# Fitting a nanobody to a STAS domain

How does a binder cover a surface that is part oily and part polar? On this STAS domain-containing protein from Mycobacteriaceae, helices and loops set hydrophobic side chains beside charged groups and exposed backbone. Burying the oily parts is generally favorable, but polar groups that lose their water need new partners.

The target sequence: MATPLTLNTDRGSDGAHRLTAVGEIDLSNIEVFKRALSDANAGTRDPITIDLSAVKYVDSAGINALFDQADAVDQLHVIVHPLLVRVLTVSGFSKIATVEAAASDGERN

The starting nanobody: QVQLQESGGGLVQPGGSLRLSCAASGFTSSNSLMYWVRQAPEKGLEWVSTILGKGGRTYYKDSVKGRFTVSRDNAKNTLYLQMNSLKPEDAAQYYCARLPSLTYDPDYRGQGTQVTVSS

Predicted complex (target, then binder):
């Protein structure tokens, strides 16, 4: 059984493509995650926002996918749980993509 | 058990070169995202360079682009940082690290190796 992951695509208020994930990202569901990323902008280089505010675990496969996505689009914006901001910063990901801490509102559990 | 051991630091004059090594054990480094960070006295950790596990794509802090090169020798399970044209602002304790996941996990990094650049 694959690790539970819920993916939803829409547009943000600025019209940018947006992918929202809930659950955990690991090798068992990485291909579903990658497909959703490609589908969110129809495989173009159009900017994407990835909302990972409800994701507390991403393994190495997921991390590699985030780096690859930053190279695949003109602008990548990632919203993450506050606990994960430091890890993305120390690894250098925040230098190639925009990283935003999720709001401190607990409603996004 | 995962272990990382940095070596190759030392004292150099401005413009000099050093090659740092990071010997890895307890995991296959070619499959892991690895990175170099540095810390000068009384400063926070500063990201220097990253190498991805698959594909081997590399990334650099702007101030070291063209001077530093990160690489990996898979046969030796070892990460390298070639540092050329060293400047006084590059002086720091250098650490290599592995990023296995974005979770509650301590960063795996070694004890570091000191780079000193003096006139």
């Amino acid at each position: 059984m694959a690790t539970p992951l819920t993916l939803n695509t829409d547009r943000g208020s600025d019209g940018a493509h947006r992918l929202t994930a809930v659950g955990e990202i690991d090798l068992s569901n990485i291909e579903v995650f990658k497909r959703a990323l490609s589908d969110a902008n129809a495989g173009t280089r159009d900017p994407i926002t990835i909302d990972l505010s409800a994701v507390k675990y991403v393994d190495s496969a997921g991390i590699n996918a985030l780096f690859d996505q930053a190279d695949a689009v003109d602008q990548l914006h990632v919203i993450v749980h506050p606990l994960l901001v430091r890890v993305l910063t120390v690894s250098g990901f925040s230098k190639i993509a925009t990283v935003e801490a999720a709001a401190s509102d607990g409603e996004r559990n | 058990q995962v272990q990382l051991q940095e070596s190759g630091g030392g004292l150099v004059q401005p413009g000099g070169s050093l090659r740092l090594s990071c010997a890895a054990s307890g995991f296959t480094s070619s499959n892991s995202l690895m990175y170099w960070v540095r810390q000068a006295p009384e400063k926070g950790l500063e990201w220097v360079s990253t190498i991805l596990g698959k594909g081997g794509r590399t990334y650099y802090k702007d101030s070291v682009k063209g001077r530093f090169t990160v690489s990996r020798d898979n046969a030796k399970n070892t990460l390298y940082l070639q540092m050329n044209s060293l400047k006084p602002e590059d002086a720091a304790q250098y650490y290599c690290a592995r990023l296995p996941s974005l979770t509650y996990d301590p960063d795996y990094r070694g004890q570091g190796t000191q780079v000193t650049v003096s006139s």

Every structure and outcome here is computed, and none is measured. A script chooses the mutations, building each candidate on the incumbent, the best design so far. Numbering is sequential along each chain rather than by an antibody scheme, and residues are the binder's unless marked as the target's.

## L33->V

Is L33->V a gain or a loss for predicted binding? Seemingly a gain. In CDR1, the first binding loop, leucine rests against target F67, whereas valine meets target I63. The shorter, branched side chain may fit this helix more comfortably. This candidate becomes the incumbent.

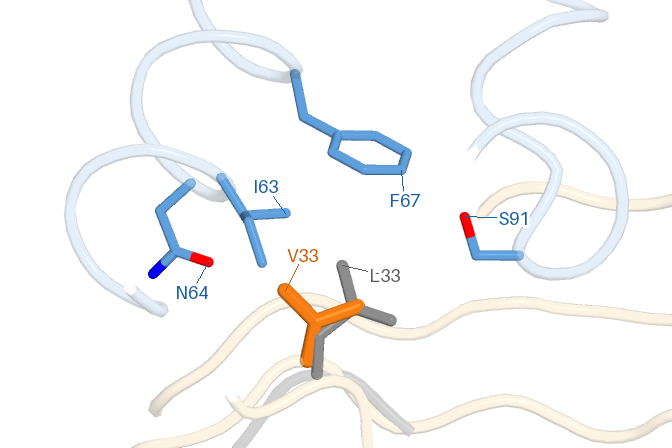
L33->V, with the old side chain gray, the new one orange, and target I63, N64, F67 and S91 blue. The close-ups each come from a single predicted structure, whose polar contacts are dashed; some don't hold up in repeat predictions, and the text doesn't count them.

## Y104->S

Is Y104->S predicted to bind more strongly? No, it appears to bind more weakly. The CDR3 tyrosine lies against target L83, while serine finds no lasting partner, and P100 loses its backbone hydrogen bond to target S60. A small polar residue here may leave the loop less well supported. The incumbent stays.

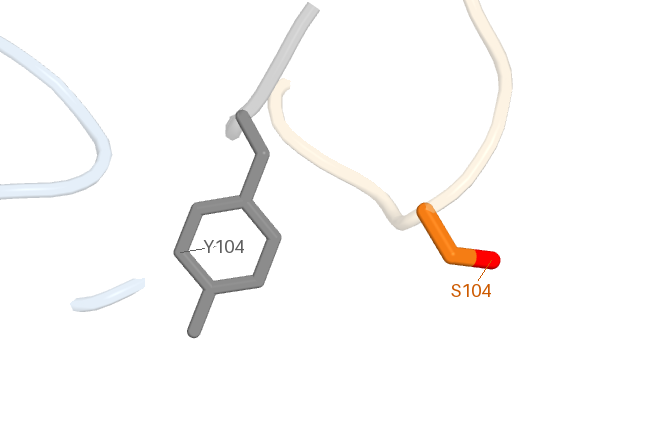
Y104->S, with the old binder laid onto the new pose and no target residue near enough to draw.

## L52->I, T103->S and D105->Y

Are L52->I, T103->S and D105->Y together enhancing, neutral or detrimental for modelled affinity? Detrimental. Position 52 still meets target F67, position 103 still meets target Y57, and position 105 remains without a steady partner. V33 even gains contact with target F67, and R57 a salt bridge to target D68. The contacts do not explain the loss, and the mutations are dropped.

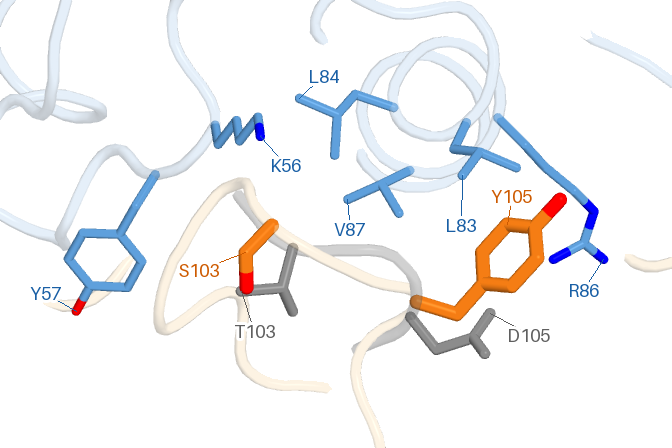
T103->S and D105->Y, with target K56, Y57, L83, L84, R86 and V87.

## P100->E and D105->G

Are P100->E and D105->G expected to make the binder stickier? Yes, likely stickier. In CDR3, glutamate keeps proline's backbone hydrogen bond to target S60, and position 105 still makes no steady contact. The additions come elsewhere: the N31 backbone bonds to target N64, T103 bonds to the backbone of target K56, and R57 pairs with target D68.

Removing a proline and adding a glycine may let the loop settle better, though neither can be credited alone. Both are carried forward.

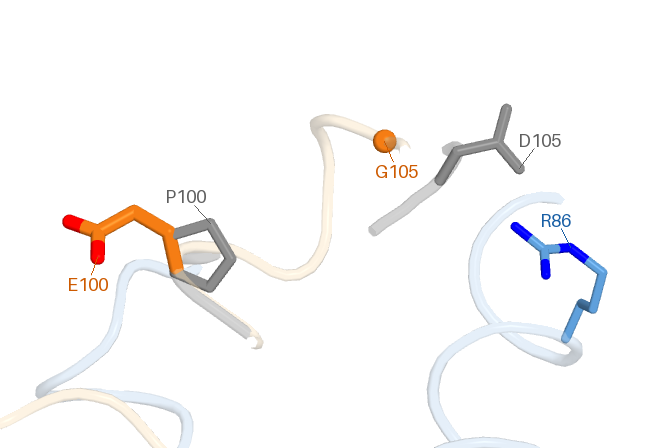
P100->E and D105->G, with target R86.

## S29->D, S32->A and L52->T

With S29->D, S32->A and L52->T, is predicted binding increased, decreased or unchanged? Increased. Neither CDR1 serine has a steady partner, but D29 hydrogen-bonds to target S60, and A32 grazes target S60 and N64. In CDR2, threonine keeps leucine's contact with target F67, while V33 adds target N64 and F67.

Aspartate is a good hydrogen-bond acceptor, and a smaller residue at 52 may let CDR1 approach the helix, but their shares cannot be separated. All three mutations join the incumbent.

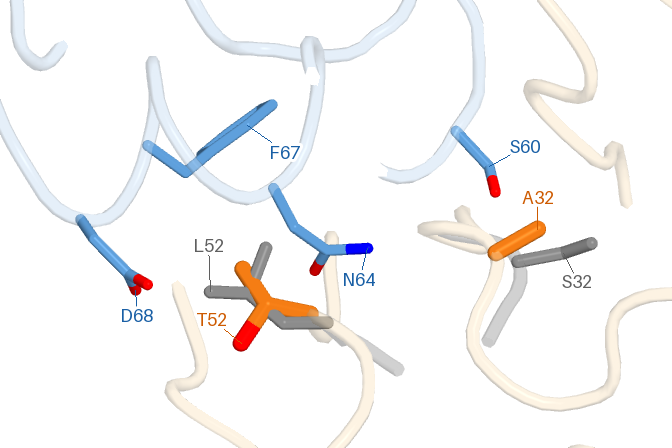
L52->T and S32->A, with target S60, N64, F67 and D68.

## G55->R and D107->E

Do G55->R and D107->E bring a gain or a loss in computed binding? Seemingly neither. The new CDR2 arginine brushes target D68, while R57 loses its salt bridge there. Glutamate gives up aspartate's faint contact with target V87, and V33 parts from target N64. The incumbent stands.

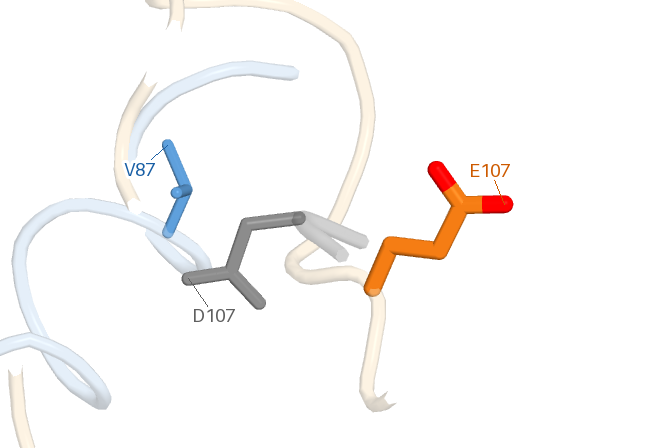
D107->E, with target V87.

## R57->K and Y104->P

Is the candidate with R57->K and Y104->P predicted to bind more strongly? No, it appears comparable. Lysine preserves the CDR2 salt bridges to target D68 and D71. Proline touches target L83, which the incumbent's tyrosine no longer steadily reaches. Its nonpolar ring may suit this spot better than serine does, though the backgrounds differ. Neither mutation is kept.

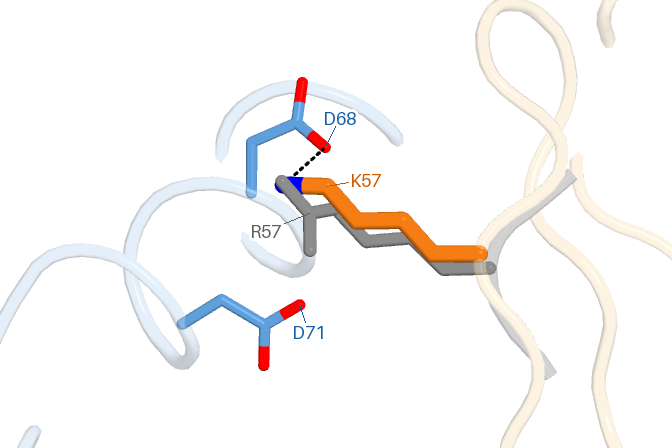
R57->K, with target D68 and D71.

## G53->P, T103->H and G105->T

Do G53->P, T103->H and G105->T enhance modelled affinity, leave it alone or harm it? They harm it. The G53 backbone hydrogen-bonds to target N64, whereas proline, rigid and lacking an amide hydrogen, only leans on it. Histidine keeps target Y57 but loses target K56, and T105 finds no partner.

Y104 gains target H81, L83 and L84, while V33 loses target N64. The missing bond or stiffer loops could be responsible. The incumbent remains.

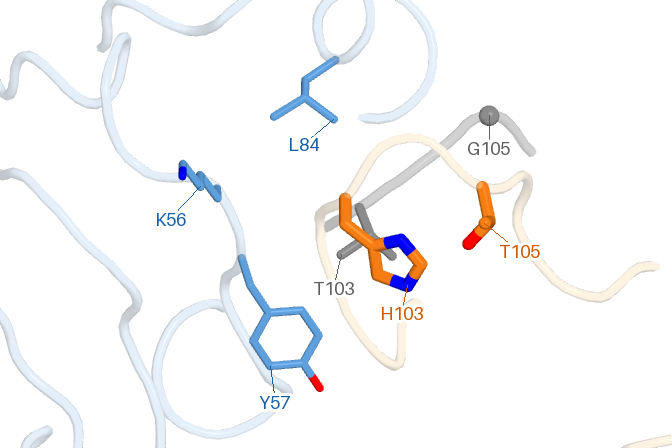
T103->H and G105->T, with target K56, Y57 and L84.

## Y35->A, R57->G and L102->V

Are Y35->A, R57->G and L102->V likely to make the binder stickier? No, it is predicted to be far less sticky. Alanine abandons tyrosine's contacts with target V90 and S91, and glycine erases the salt bridges to target D68 and D71. L102 nestles among target V58, I63, L84, V87 and L88 and bonds backbone to backbone with target V58, but valine merely skims target Y57.

The pose shifts, and new backbone bonds to target V58 and S60 evidently fail to compensate. Any of the three truncations could be costly, and all are discarded.

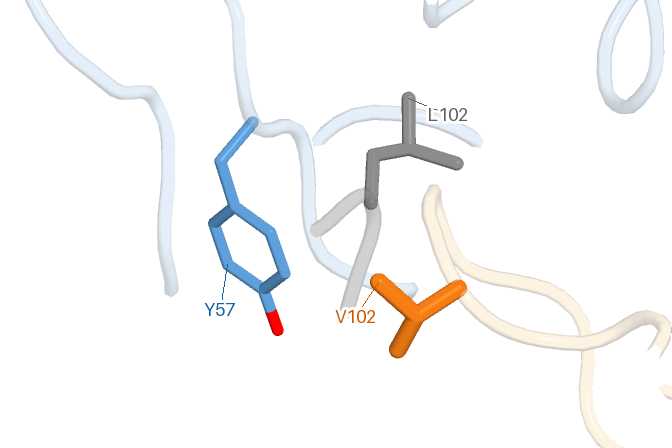
L102->V near target Y57, with the old binder laid onto the new pose.

## R57->K

Does R57->K alone leave predicted binding increased, decreased or unchanged? Essentially unchanged. Lysine loses arginine's packing against target D71 but still pairs with target D68 and D71, suggesting that positive charge matters more here than shape. The incumbent keeps arginine.

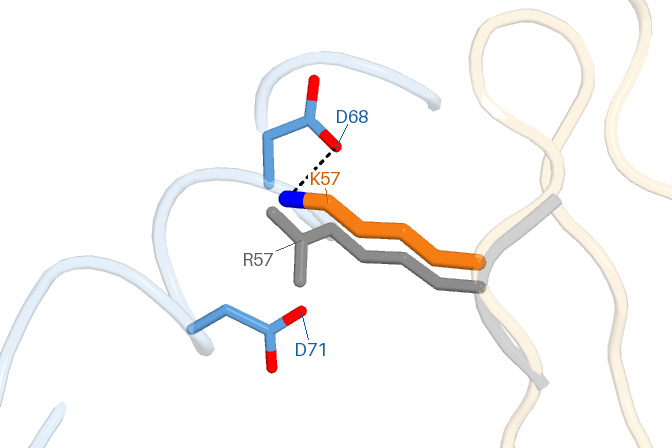
R57->K, beside target D68 and D71.

## S30->K and G55->R

Are S30->K and G55->R a gain or a loss for modelled binding? Seemingly a wash. Position 30 has no steady partner either way, and R55 grazes target D68 as R57 lets go of it. Extra packing by D29 on target S60 and by Y104 on target H81 and L83 brings no clear benefit. The incumbent stays.

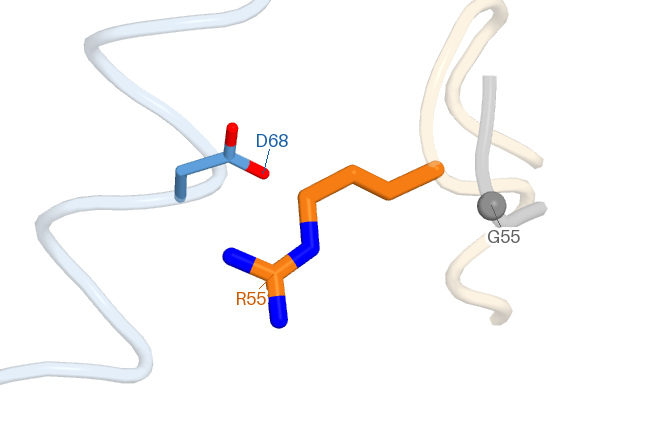
G55->R, with target D68.

## M34->S and T103->S

Are M34->S and T103->S predicted to strengthen binding? No, it appears comparable. Neither residue at 34 steadily meets the target. T103 rests on target K56 and Y57, while serine, a methyl group smaller, only brushes these and target L84. Added packing by D29 and Y104 may offset that. Neither mutation is carried forward.

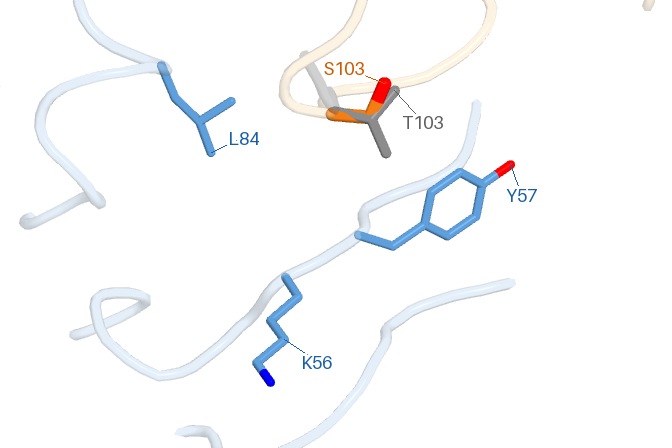
T103->S, with target K56, Y57 and L84.

## G55->R, R57->K and T103->S

Is combining G55->R, R57->K and T103->S enhancing, neutral or detrimental for computed affinity? Neutral. R55 now forms a salt bridge with target D68, while K57 retains only a light touch on target D71. S103 keeps target Y57 but not target K56. The charge pairing seems to move without improving, and the incumbent holds.

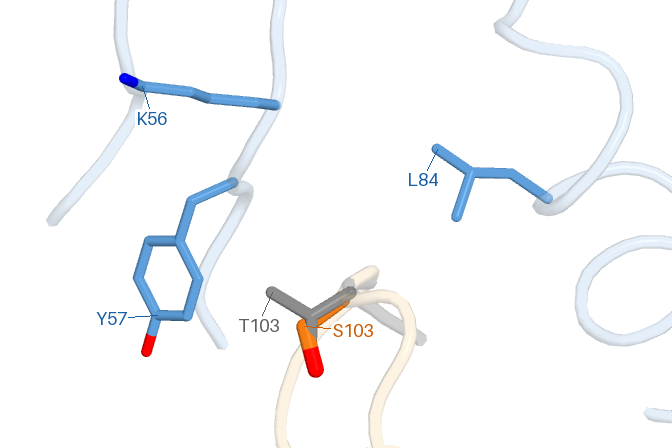
T103->S, shown with target K56, Y57 and L84.

## G55->R

Is G55->R alone expected to make the binder stickier? No, likely unchanged. Where glycine has no steady contact, arginine just reaches target D68, and again the R57 bridge to that residue disappears. The two arginines may compete for one carboxylate. Glycine stays.

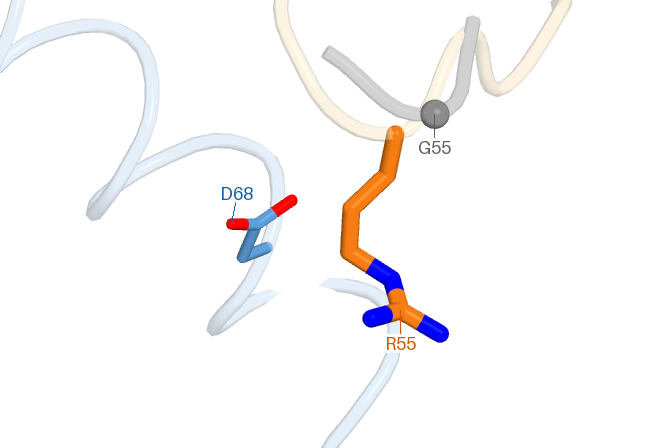
G55->R, beside target D68.

## T103->S and D107->E

With T103->S and D107->E, does predicted binding rise, fall or hold? It holds. Serine keeps target Y57 while losing target K56, and glutamate loses the glancing contact with target V87, so these lost CDR3 contacts seem dispensable. Binder K54 also comes near the like-charged target K34, with no evident net cost. The incumbent is retained.

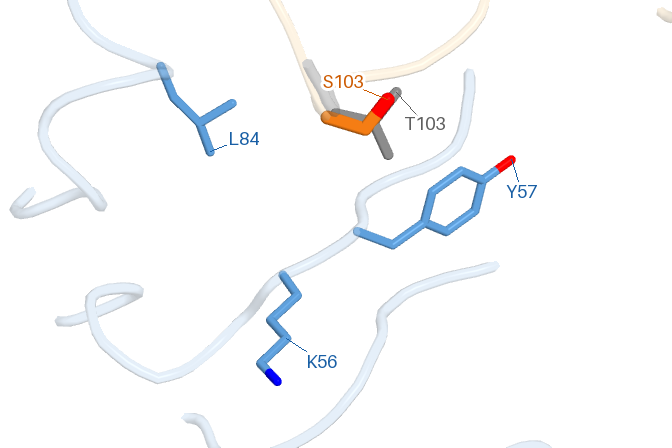
T103->S, alongside target K56, Y57 and L84.

## R57->Q, L102->R and D107->K

Are R57->Q, L102->R and D107->K a gain or a loss for predicted binding? Seemingly a large loss. Glutamine trades the salt bridges for a hydrogen bond to target D71, and K107 loses touch with target V87. R102 leaves leucine's hydrophobic cluster for target Y57. The backbone bond to target V58 passes to S101, and E100 loses its bond to target S60.

Burying a charge among oily side chains is expensive, which may explain the rearrangement, though L102->R is not tested alone. The candidate is dropped.

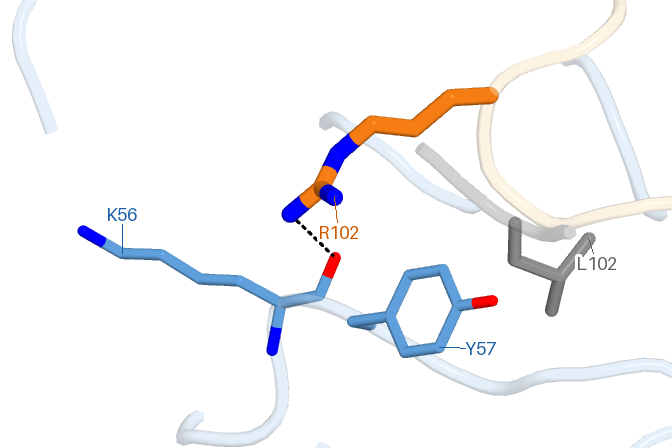
L102->R near target K56 and Y57, with the old binder laid onto the new pose.

## G55->R and T103->S

Is the candidate with G55->R and T103->S predicted to bind more strongly? No, it appears about equal. R55 lies against target D68, but R57 loses its bridge there, and serine loosens threonine's hold on target K56 and Y57. Gains and losses seem to cancel, leaving the incumbent in place.

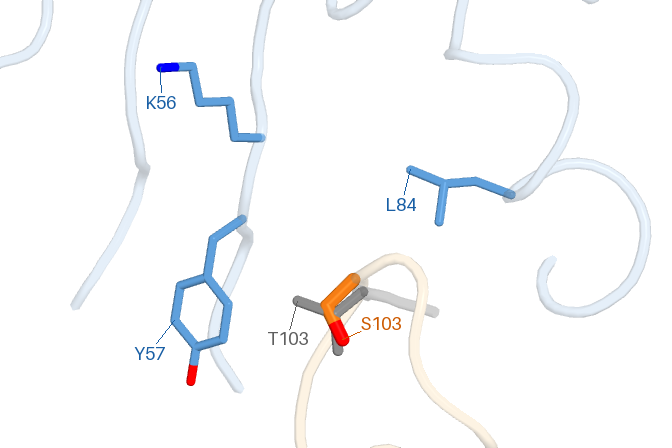
T103->S, near target K56, Y57 and L84.

## G53->A, L99->I and G105->I

Are G53->A, L99->I and G105->I enhancing, neutral or detrimental for modelled affinity? Detrimental. Alanine preserves the backbone bond to target N64, I99 keeps target I63 and adds target S91, and position 105 still lacks a partner. These contacts offer no explanation, though replacing the glycines might strain the loops. The incumbent stays.

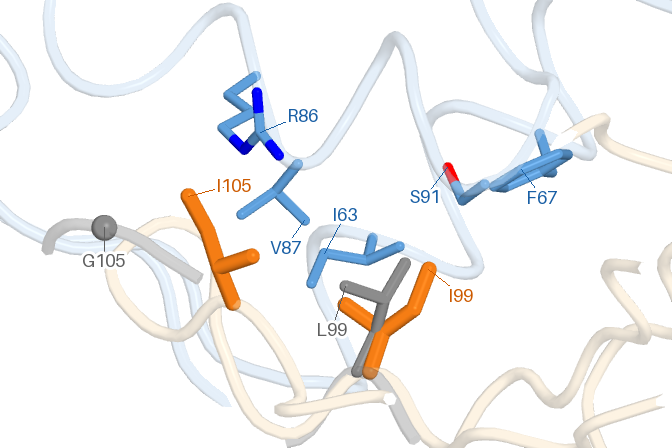
L99->I and G105->I, with target I63, F67, R86, V87 and S91.

## What this target wants from a binder

The best design overall carries L33->V, P100->E, D105->G, S29->D, S32->A and L52->T. It is predicted to bind far better than the starting nanobody, and its interface is modelled with confidence.

Its sequence: QVQLQESGGGLVQPGGSLRLSCAASGFTDSNAVMYWVRQAPEKGLEWVSTITGKGGRTYYKDSVKGRFTVSRDNAKNTLYLQMNSLKPEDAAQYYCARLESLTYGPDYRGQGTQVTVSS

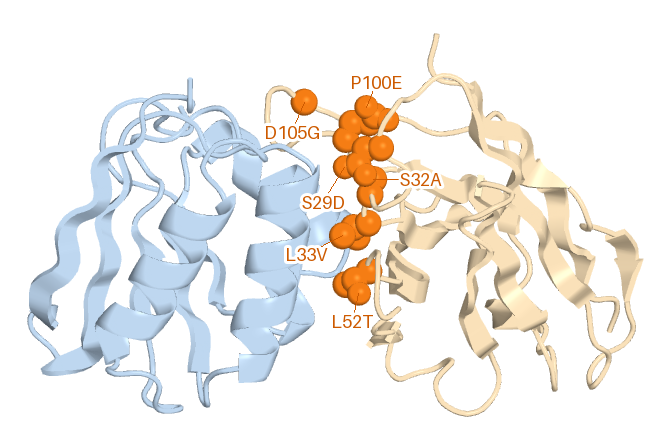
The whole final complex, with the target pale blue, the binder pale orange and side chains that differ from the start as orange spheres.

The predictions favor a hydrophobic center. Leucine at 102 sits among target V58, I63, L84, V87 and L88, with L99 against target I63. Compact side chains at 33 and 52 meet target F67, as do T50 and Y59, although only valine at 33 shows its benefit in isolation. The aromatic Y35 and framework W47 cover target V90 and S91.

Around that center, the favored design satisfies polar groups. The backbones of L102 and E100 bond to target V58 and S60, those of N31 and G53 bond to target N64, and D29 offers an acceptor to target S60. At 57, either arginine or lysine serves target D68 and D71, while an extra arginine at 55 adds no predicted affinity. Position 103 accepts threonine or serine.

The predictions argue against serine at 104 and, less directly, against replacing the glycines at 53 and 105 together. The largest predicted losses come when L102 is shortened or given a charge and position 57 loses its own, each time alongside a third mutation. The blame cannot be divided, so the safer course is to preserve both the buried leucine and the positive charge facing the target's aspartates.